Student: The target is a DUF2513 domain-containing protein from Pseudomonas, possibly just one domain of it. What is the site like where this antibody Fv sits?

Target sequence: MKRCLHFSAALLIYLEDTLDPLGADSYDLLNYFSDQLNAEEENEQALLQDRLSYHLAILEGAALIRGQTQEGDESLYYTLTWAGHDYLDAHRSDAPRSYAGLL

Starting design: VH: EVQLVESGGGVVQPGGSLRLSCVASGFTFSRLNINWVRQAPGKGLEWVAFVSYDGDQKYYAESVRGRFTISRDDSKNTVFLQMDSLRPEDTAIYYCAKGVFQFLLGGAVYWLSHWGQGTLVTVSS VL: QSALTQPASVSGSPGQSITISCTGTSSEIENNRSISWYRQHPGEAPKAIIFDVSKRLSGISNRFSGSKFGNTASLTISGLQAEDEADYYCAAYAFKEHYLFGGGTKVTVL

Predicted starting complex, target first:
């Protein structure tokens, strides 16, 4: 799977806009992008879940985001790192104007 | 650690109502996606309802749609199941269970990580 | 929407391996990662033992393993012990849809 800069920017913007200091959990991300991309069919869901999983992994590997669990809660919560904020500040023009076609 | 404790079960006549509570404890900043799952005497598990941690998403099994209402009060770390128009087939132990989502390479996974001990609802004449 | 199909009971002798099947549609099983297994001892609440088809929860013995082939998920218990005597349920989840359980399998240790 190839890195998509538009999808990466959309993810980083969503995390920036998340007000909860814990960040966004996996349910939040899947729910949001499912609605934005209108991913209702089984094959669209599978494709979206693959794209989210891939981009979260490479963004975390690049130290732009951090995934954490809490004691007693196996849910993953994602936040921007300082480097993630710096990246987004420099690359906001990669953000999609519309989410149509990002799958 | 997350602990879930159900209450509000009891005996009620057909057509009656009960309100179940699920109190979550043992955490400070956990966000809880909560499911209700029931088990009729001598039967298997049946999913009943879901509410997301922010209350925006609610789903119901077809067998209870229009009769049951799930809600939450985050100030009390409590999820409610309002059960109206109860029928004998609603007789069961009702469990609340915490849902977990994770993104793993190749997709998201979901399971019910923590369960309460259940509360018994008996609907009989 | 129907339950996932499990055998009503499976039995084995101490030390043997047993396998519990869980069969559904392609959307419920074959094309679904959110397959989990729950163990319920008599009089107790269910407890998660396997998630993501094959991953054990913390504290679950490596005698428990999960797998999937086609429309069938399987739970295998090796080195069967008396404490494994319980009811076992598979479950499948579809995002924004129902959480679907199997009918349950009673495991008896002879």
């Amino acid at each position: 799977m190839k890195r998509c800069l538009h999808f990466s920017a959309a993810l980083l913007i969503y995390l920036e806009d998340t007000l909860d200091p814990l960040g966004a959990d996996s349910y939040d991300l899947l729910n949001y992008f499912s609605d934005q991309l209108n991913a209702e069919e089984e094959n669209e869901q599978a494709l979206l879940q693959d794209r989210l999983s891939y981009h979260l992994a490479i963004l975390e590997g690049a130290a732009l985001i951090r995934g954490q669990t809490q004691e007693g809660d196996e849910s993953l919560y994602y936040t921007l790192t300082w480097a993630g904020h710096d990246y987004l500040d420099a690359h906001r023009s990669d953000a999609p104007r519309s989410y149509a076609g990002l799958l | 650690e997350v602990q879930l404790v159900e209450s509000g079960g009891g005996v009620v006549q057909p057509g009656g109502s009960l309100r179940l509570s699920c109190v979550a404890s043992g955490f400070t900043f956990s966000r809880l996606n909560i499911n209700w799952v029931r088990q009729a005497p001598g039967k298997g598990l049946e999913w009943v309802a879901f509410v997301s941690y922010d209350g925006d998403q609610k789903y119901y099994a077809e067998s209870v749609r229009g009769r049951f209402t799930i809600s939450r009060d985050d100030s009390k770390n409590t999820v409610f199941l309002q059960m109206d128009s109860l029928r004998p087939e609603d007789t069961a132990i009702y469990y609340c269970a915490k849902g977990v989502f994770q993104f793993l390479l190749g997709g998201a996974v979901y399971w019910l990580s923590h369960w309460g001990q259940g509360t018994l609802v008996t609907v009989s004449s | 929407q129907s339950a996932l199909t499990q055998p009503a009971s499976v039995s084995g002798s101490p030390g043997q391996s047993i396998t519990i099947s869980c069969t559904g549609t392609s959307s419920e099983i074959e094309n679904n990662r959110s397959i989990s297994w729950y163990r319920q001892h008599p009089g107790e609440a269910p407890k998660a033992i396997i998630f993501d088809v094959s991953k054990r929860l913390s504290g679950i013995s490596n005698r428990f393993s999960g797998s999937k082939f086609g429309n069938t998920a399987s739970l295998t218990i090796s080195g069967l012990q008396a404490e494994d005597e319980a009811d076992y349920y598979c479950a499948a989840y579809a995002f924004k849809e129902h959480y679907l359980f199997g009918g349950g399998t009673k495991v008896t240790v002879l």

Tutor: The site combines a helical surface, including Y27, L30, L52 and L56, with acidic loops carrying D20, D25, D73 and E74. Binder residues are marked VH or VL and numbered sequentially along each chain; unmarked residues are the target's. All structures and outcomes here come from computational predictions of the interface, not from measurement.

Student: Would you expect VH Q102→G to destabilise the complex?

Tutor: Yes, the complex is predicted to be destabilised. This CDR-H3 glutamine hydrogen-bonds to the backbone of E74 and rests against L76. Glycine has no side chain to do either, a plausible cause, though the variant cannot be placed reliably. The starting design remains the template, the best so far, on which each step builds.

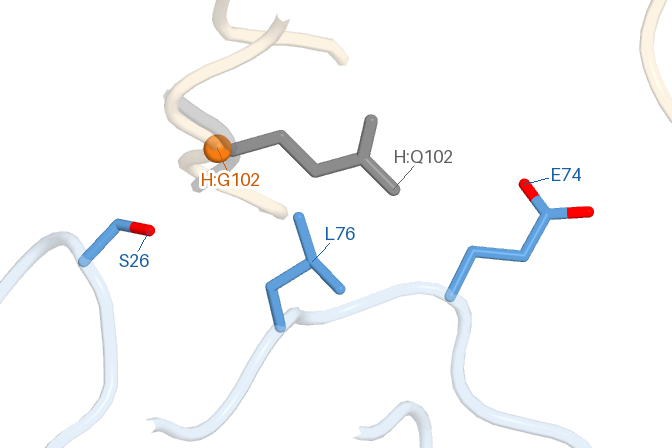
VH Q102→G with target S26, E74 and L76, showing the old side chain in gray, the new in orange and the target's residues in blue. In every panel, a dashed line is a polar contact in that particular model; the description keeps to bonds found in a majority of the models.

Student: Summarise the binding consequence of VH Y59→N.

Tutor: Predicted binding is essentially unaltered. Neither residue at this CDR-H2 position keeps a lasting contact with the target, so there seems little to gain or lose. The template keeps tyrosine.

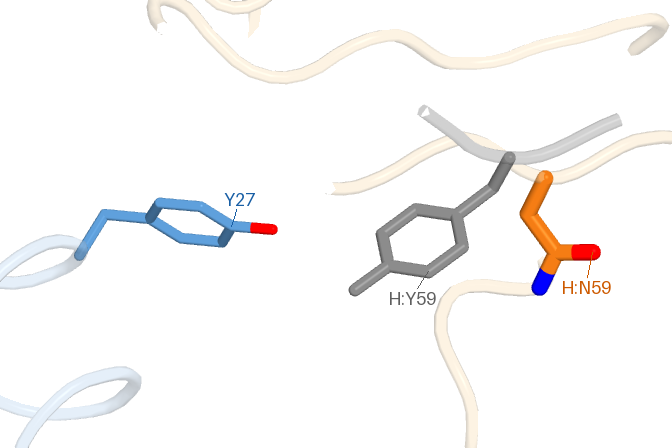
VH Y59→N with target Y27.

Student: Would you expect VH R31→F + VH S52→N to loosen the binder's hold?

Tutor: Yes, the modelled hold loosens. VH R31 in CDR-H1 forms salt bridges with D20 and D28, hydrogen-bonds to the G23 backbone and lies against Y77, while VH S52 in CDR-H2 touches Y27. Phenylalanine cannot pair with acids, but the variant's position is uncertain and either substitution could be responsible. Neither is kept.

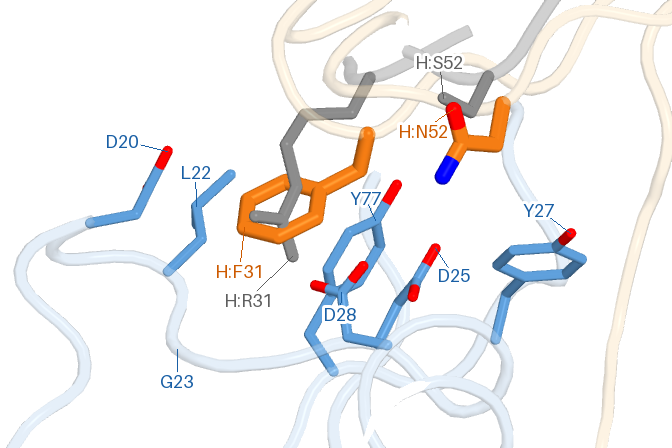
VH R31→F + VH S52→N with target residues including D20, G23, Y27, D28 and Y77.

Student: How would you characterise the impact of VH F29→L + VH R31→W on the bound state?

Tutor: The computed bound state is destabilised, with no dependable geometry. In CDR-H1, VH F29 leans on L22, and its ring goes along with the arginine's charge. Losing that charge beside D20 and D28 is again a suspect, though the pair does not isolate it. The template stands.

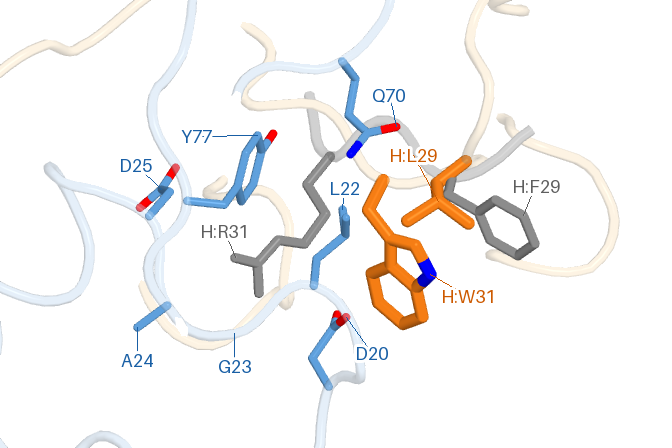
VH F29→L + VH R31→W with target residues including D20, L22, G23 and Y77.

Student: Does VH K98→Y enhance binding?

Tutor: No, predicted binding is about the same. At the base of CDR-H3, lysine's salt bridge with D73 gives way to a tyrosine that lies against D73 and hydrogen-bonds to it and S75. The VH F101 backbone also gains a hydrogen bond to S26, and VL E97 engages Y27. These gains may offset the lost charge pair. Lysine stays.

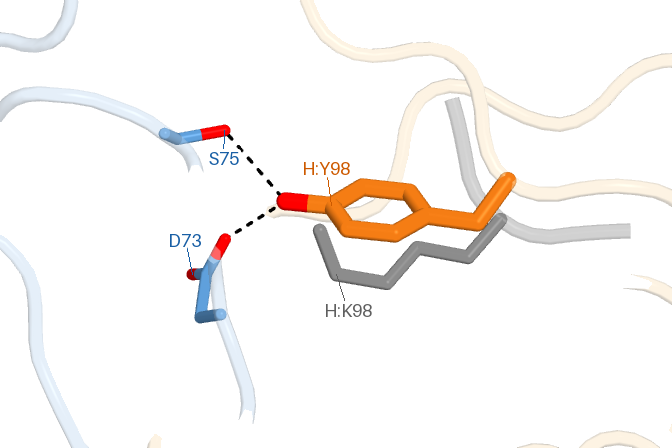
VH K98→Y with target D73 and S75.

Student: Would you expect VL F95→P to destabilise the complex?

Tutor: Yes, a less stable complex is predicted. This CDR-L3 phenylalanine rests on the helical residue Q45. Proline removes the aromatic surface and constrains the backbone; either might matter, but the variant has no trustworthy placement. It is not carried forward.

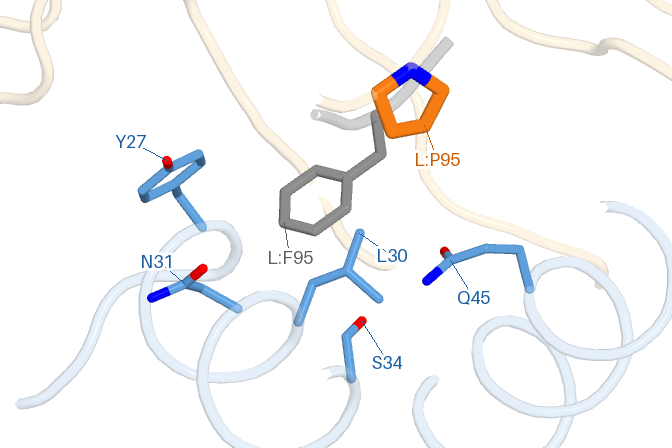
VL F95→P laid onto the earlier design's pose, with target Y27, L30, N31, S34 and Q45.

Student: What is the binding consequence of VH Y110→F?

Tutor: Enhanced binding is predicted. The CDR-H3 tyrosine has no consistent contact, whereas phenylalanine settles against Q49, perhaps fitting more easily without the hydroxyl. VH R31 also gains packing against D20, although the VH F103 backbone loses its hydrogen bond to S26. This becomes the template.

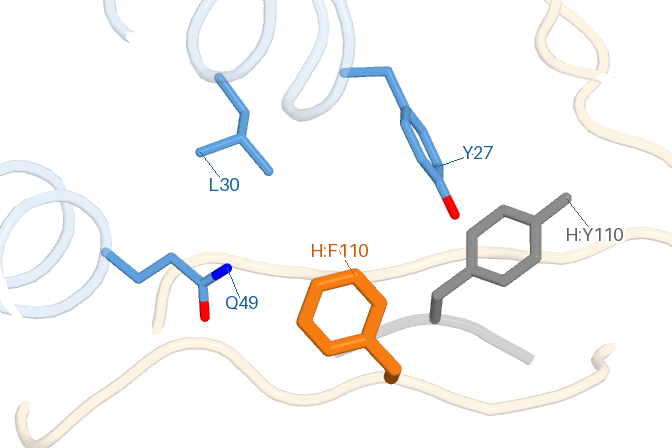
VH Y110→F with target Y27, L30 and Q49.

Student: Would VH L105→N loosen the hold on the target?

Tutor: Yes, it is expected to loosen. The CDR-H3 leucine only grazes A57, and asparagine only grazes S53, but the nearby VH G107 backbone loses its hydrogen bond to S53. That suggests an effect on how the loop sits. Leucine is retained.

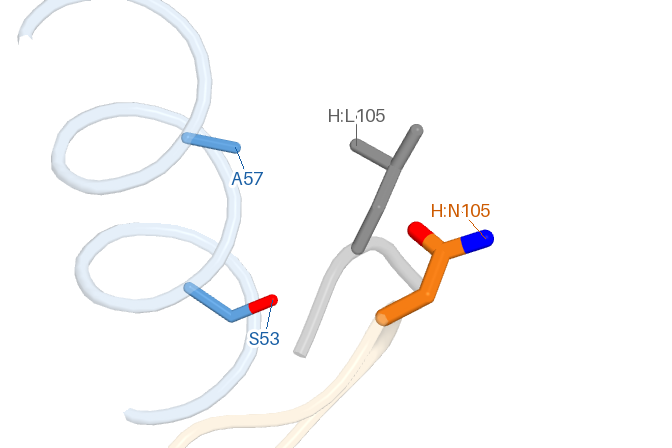
VH L105→N with target S53 and A57.

Student: How does VL F95→S affect the bound state?

Tutor: The modelled bound state is greatly destabilised. In the current template, the ring lies across E41, E42 and Q45. Serine is probably too small to cover that surface, though the variant's arrangement is unresolved. The template is unchanged.

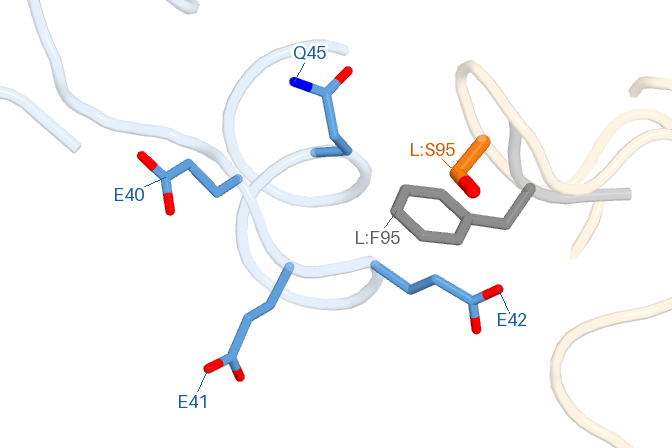
VL F95→S with target E40, E41, E42 and Q45.

Student: Does VL F95→L enhance binding?

Tutor: No, it sharply reduces predicted binding, and no reliable pose emerges. Leucine is hydrophobic too, so alongside proline and serine it suggests that the surface of E41, E42 and Q45 prefers a broad, flat ring. Phenylalanine stays.

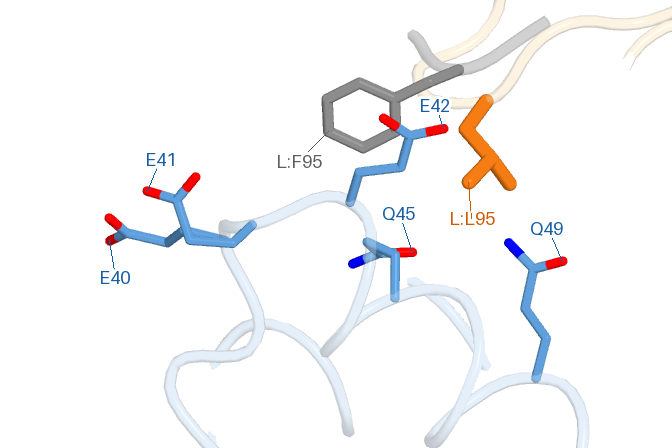
VL F95→L with target E40, E41, E42, Q45 and Q49.

Student: Would you expect VH Y53→W to destabilise the complex?

Tutor: No, computed stability stays about the same. This CDR-H2 tyrosine sits against Y27 and hydrogen-bonds to D28, while tryptophan merely brushes Y27, D28 and N31. The contacts do not explain why that loss is tolerated. The substitution is not adopted.

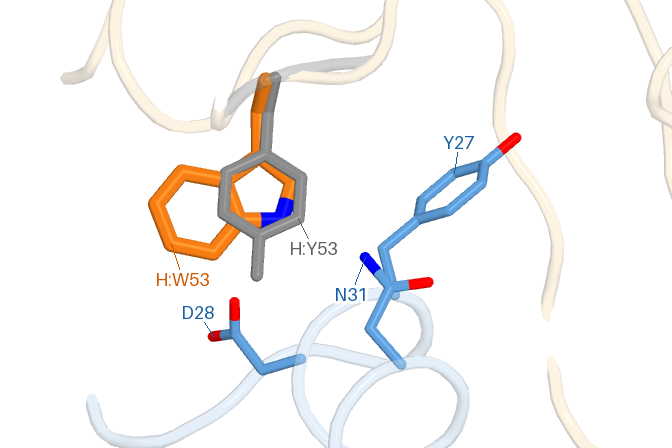
VH Y53→W with target Y27, D28 and N31.

Student: Summarise the binding consequence of VH F103→Y + VL L57→M.

Tutor: Much weaker binding is predicted. VH F103 in CDR-H3 nestles among S26, L29, L30, L52, S53 and L56, and VL L57 in CDR-L2 touches E74. A hydroxyl may be costly to bury among leucines, but the variant's pose is uncertain and the substitutions are not separated. Both are dropped.

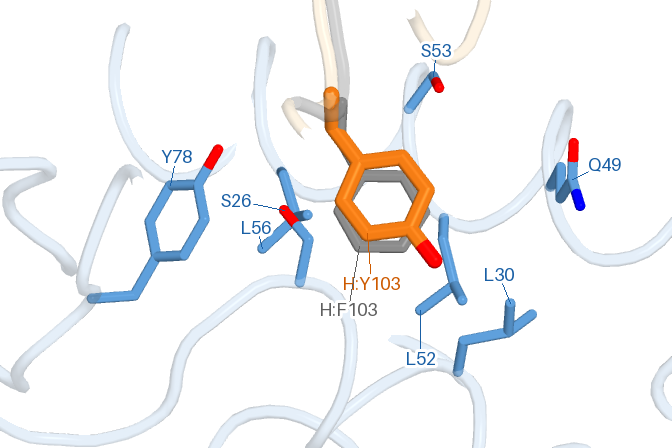
VH F103→Y with target residues including S26, L30, L52, S53 and L56.

Student: Would you expect VH G106→N to loosen the hold?

Tutor: Yes, the predicted hold loosens. Glycine scarcely reaches D50 and asparagine scarcely reaches S53, so contacts offer little explanation. CDR-H3 may need glycine's backbone freedom here, and the template keeps it.

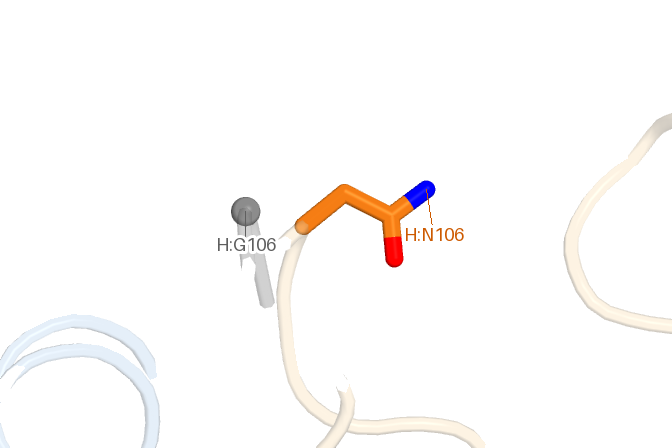
VH G106→N, with no target residue close enough to be drawn.

Student: How would you characterise the impact of VH F101→L on the bound state?

Tutor: The computed bound state is strongly stabilised. Leucine preserves this CDR-H3 position's backbone hydrogen bond to S26 and its packing against S26, Y27 and L30. VH F110 and VL E97 gain packing against Y27, so the smaller side chain may let its neighbours close in. The improvement comes despite losing VH R31 packing with D20 and hydrogen bonds from VH L104 to S53 and VH H114 to G72. This is the new template.

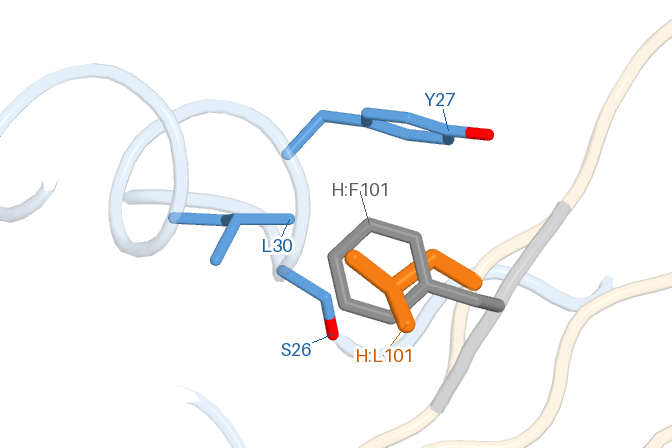
VH F101→L with target S26, Y27 and L30.

Student: Does VH D54→N + VH V100→I enhance binding?

Tutor: No, modelled binding is about the same. In CDR-H2, asparagine loses only a marginal contact with N31, and in CDR-H3, isoleucine rests on E74 as valine does. Neither is carried forward.

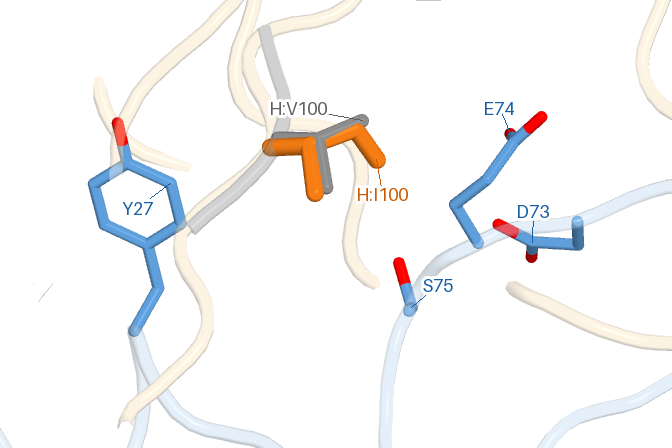
VH V100→I with target Y27, D73, E74 and S75.

Student: Would you expect VH K98→H to destabilise the complex?

Tutor: Yes, a large destabilisation is predicted. The salt bridge with D73 becomes a hydrogen bond. VH L101 loses its packing with L30, VH F110 its packing with Q49, and VH G107 its hydrogen bond to S53, although VH F50 and VH F103 gain contacts. Since tyrosine is tolerated on an earlier template, lost charge alone seems insufficient; the shorter histidine may also shift the loop. Lysine remains.

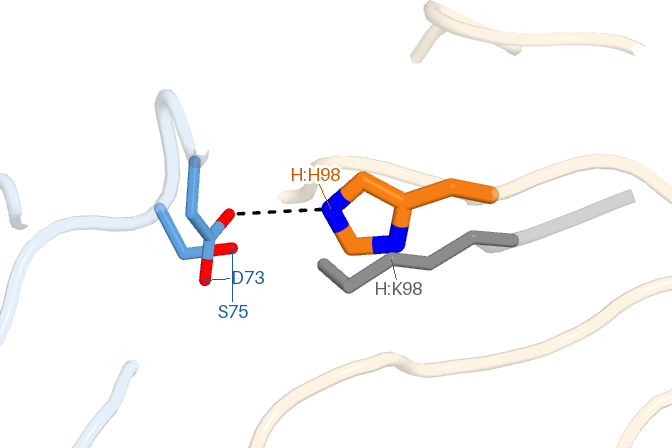
VH K98→H with target D73 and S75.

Student: What is the binding consequence of VH F103→Y + VH S113→N?

Tutor: Predicted binding is greatly reduced, with no dependable placement. VH F103 sits against S26, L52, S53 and L56, whereas VH S113, also in CDR-H3, hardly meets E74. Both pairs containing this tyrosine fare badly, which casts suspicion on its hydroxyl without isolating it. The template stands.

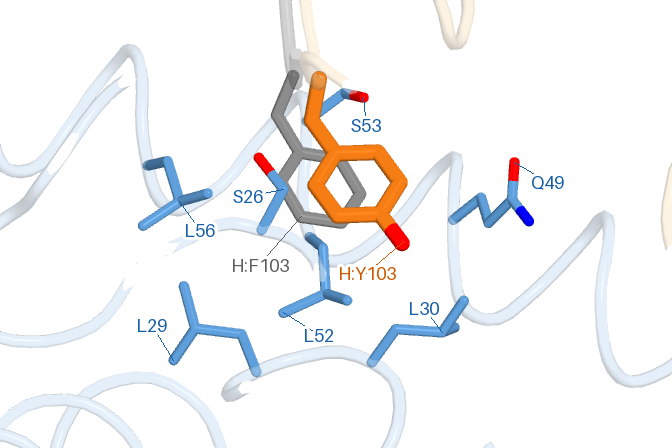
VH F103→Y with target residues including S26, L29, L30, L52 and L56.

Student: Would you expect VH Y53→R + VH G99→Q to loosen the hold?

Tutor: No, the modelled hold tightens. Where tyrosine touches and hydrogen-bonds to D28, arginine forms salt bridges with D25 and D28 and lies against Y27. In CDR-H3, glutamine hydrogen-bonds to Y27, which glycine only skims. VH R31 gains a salt bridge with D25 and VH F103 reaches Q49, while VH Q57 loses its hydrogen bond to N31 and VL E97 lets go of Y27. Positive charge plausibly suits this acidic patch, but neither substitution can take the credit alone. Both are kept.

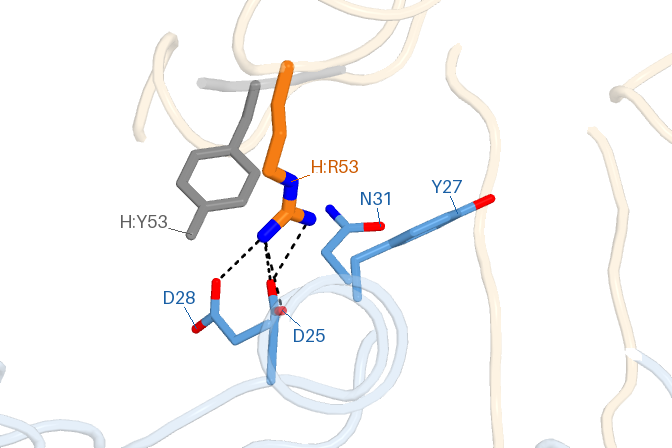
VH Y53→R with target D25, Y27, D28 and N31.

Student: Which design is best overall?

Tutor: The one carrying VH Y53→R + VH G99→Q + VH F101→L + VH Y110→F. It is predicted to bind far better than the starting design, and its interface is modelled with confidence.

Final design: VH: EVQLVESGGGVVQPGGSLRLSCVASGFTFSRLNINWVRQAPGKGLEWVAFVSRDGDQKYYAESVRGRFTISRDDSKNTVFLQMDSLRPEDTAIYYCAKQVLQFLLGGAVFWLSHWGQGTLVTVSS VL: QSALTQPASVSGSPGQSITISCTGTSSEIENNRSISWYRQHPGEAPKAIIFDVSKRLSGISNRFSGSKFGNTASLTISGLQAEDEADYYCAAYAFKEHYLFGGGTKVTVL

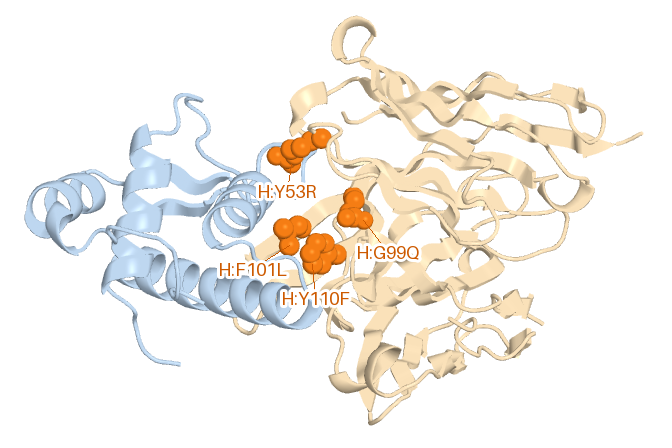
The whole final complex, with the target in pale blue, the binder in pale orange and the side chains that differ from the start as orange spheres.

Student: What does this target want from a binder?

Tutor: The predictions favour positive charge facing the acids: arginines at VH 31 and VH 53 for the patch of D20, D25 and D28, and lysine at VH 98 for D73, where tyrosine is also tolerated. On the helices they favour nonpolar side chains that fit closely: leucine at VH 101, phenylalanine at VH 103 among the target's leucines, and phenylalanine at VH 110 beside Y27 and Q49. Phenylalanine at VL 95 covers E41, E42 and Q45, while glutamines at VH 99 and VH 102 supply hydrogen bonds to Y27 and the E74 backbone.

They disfavour proline, serine or leucine at VL 95, histidine at VH 98 and glycine at VH 102. Asparagine at VH 105 or VH 106 also fares worse, so a position with little contact is not necessarily free to change. Aromatics at VH 31 and tyrosine at VH 103 look unfavourable too, although that evidence, like the support for VH R53 and VH Q99, comes only from paired substitutions.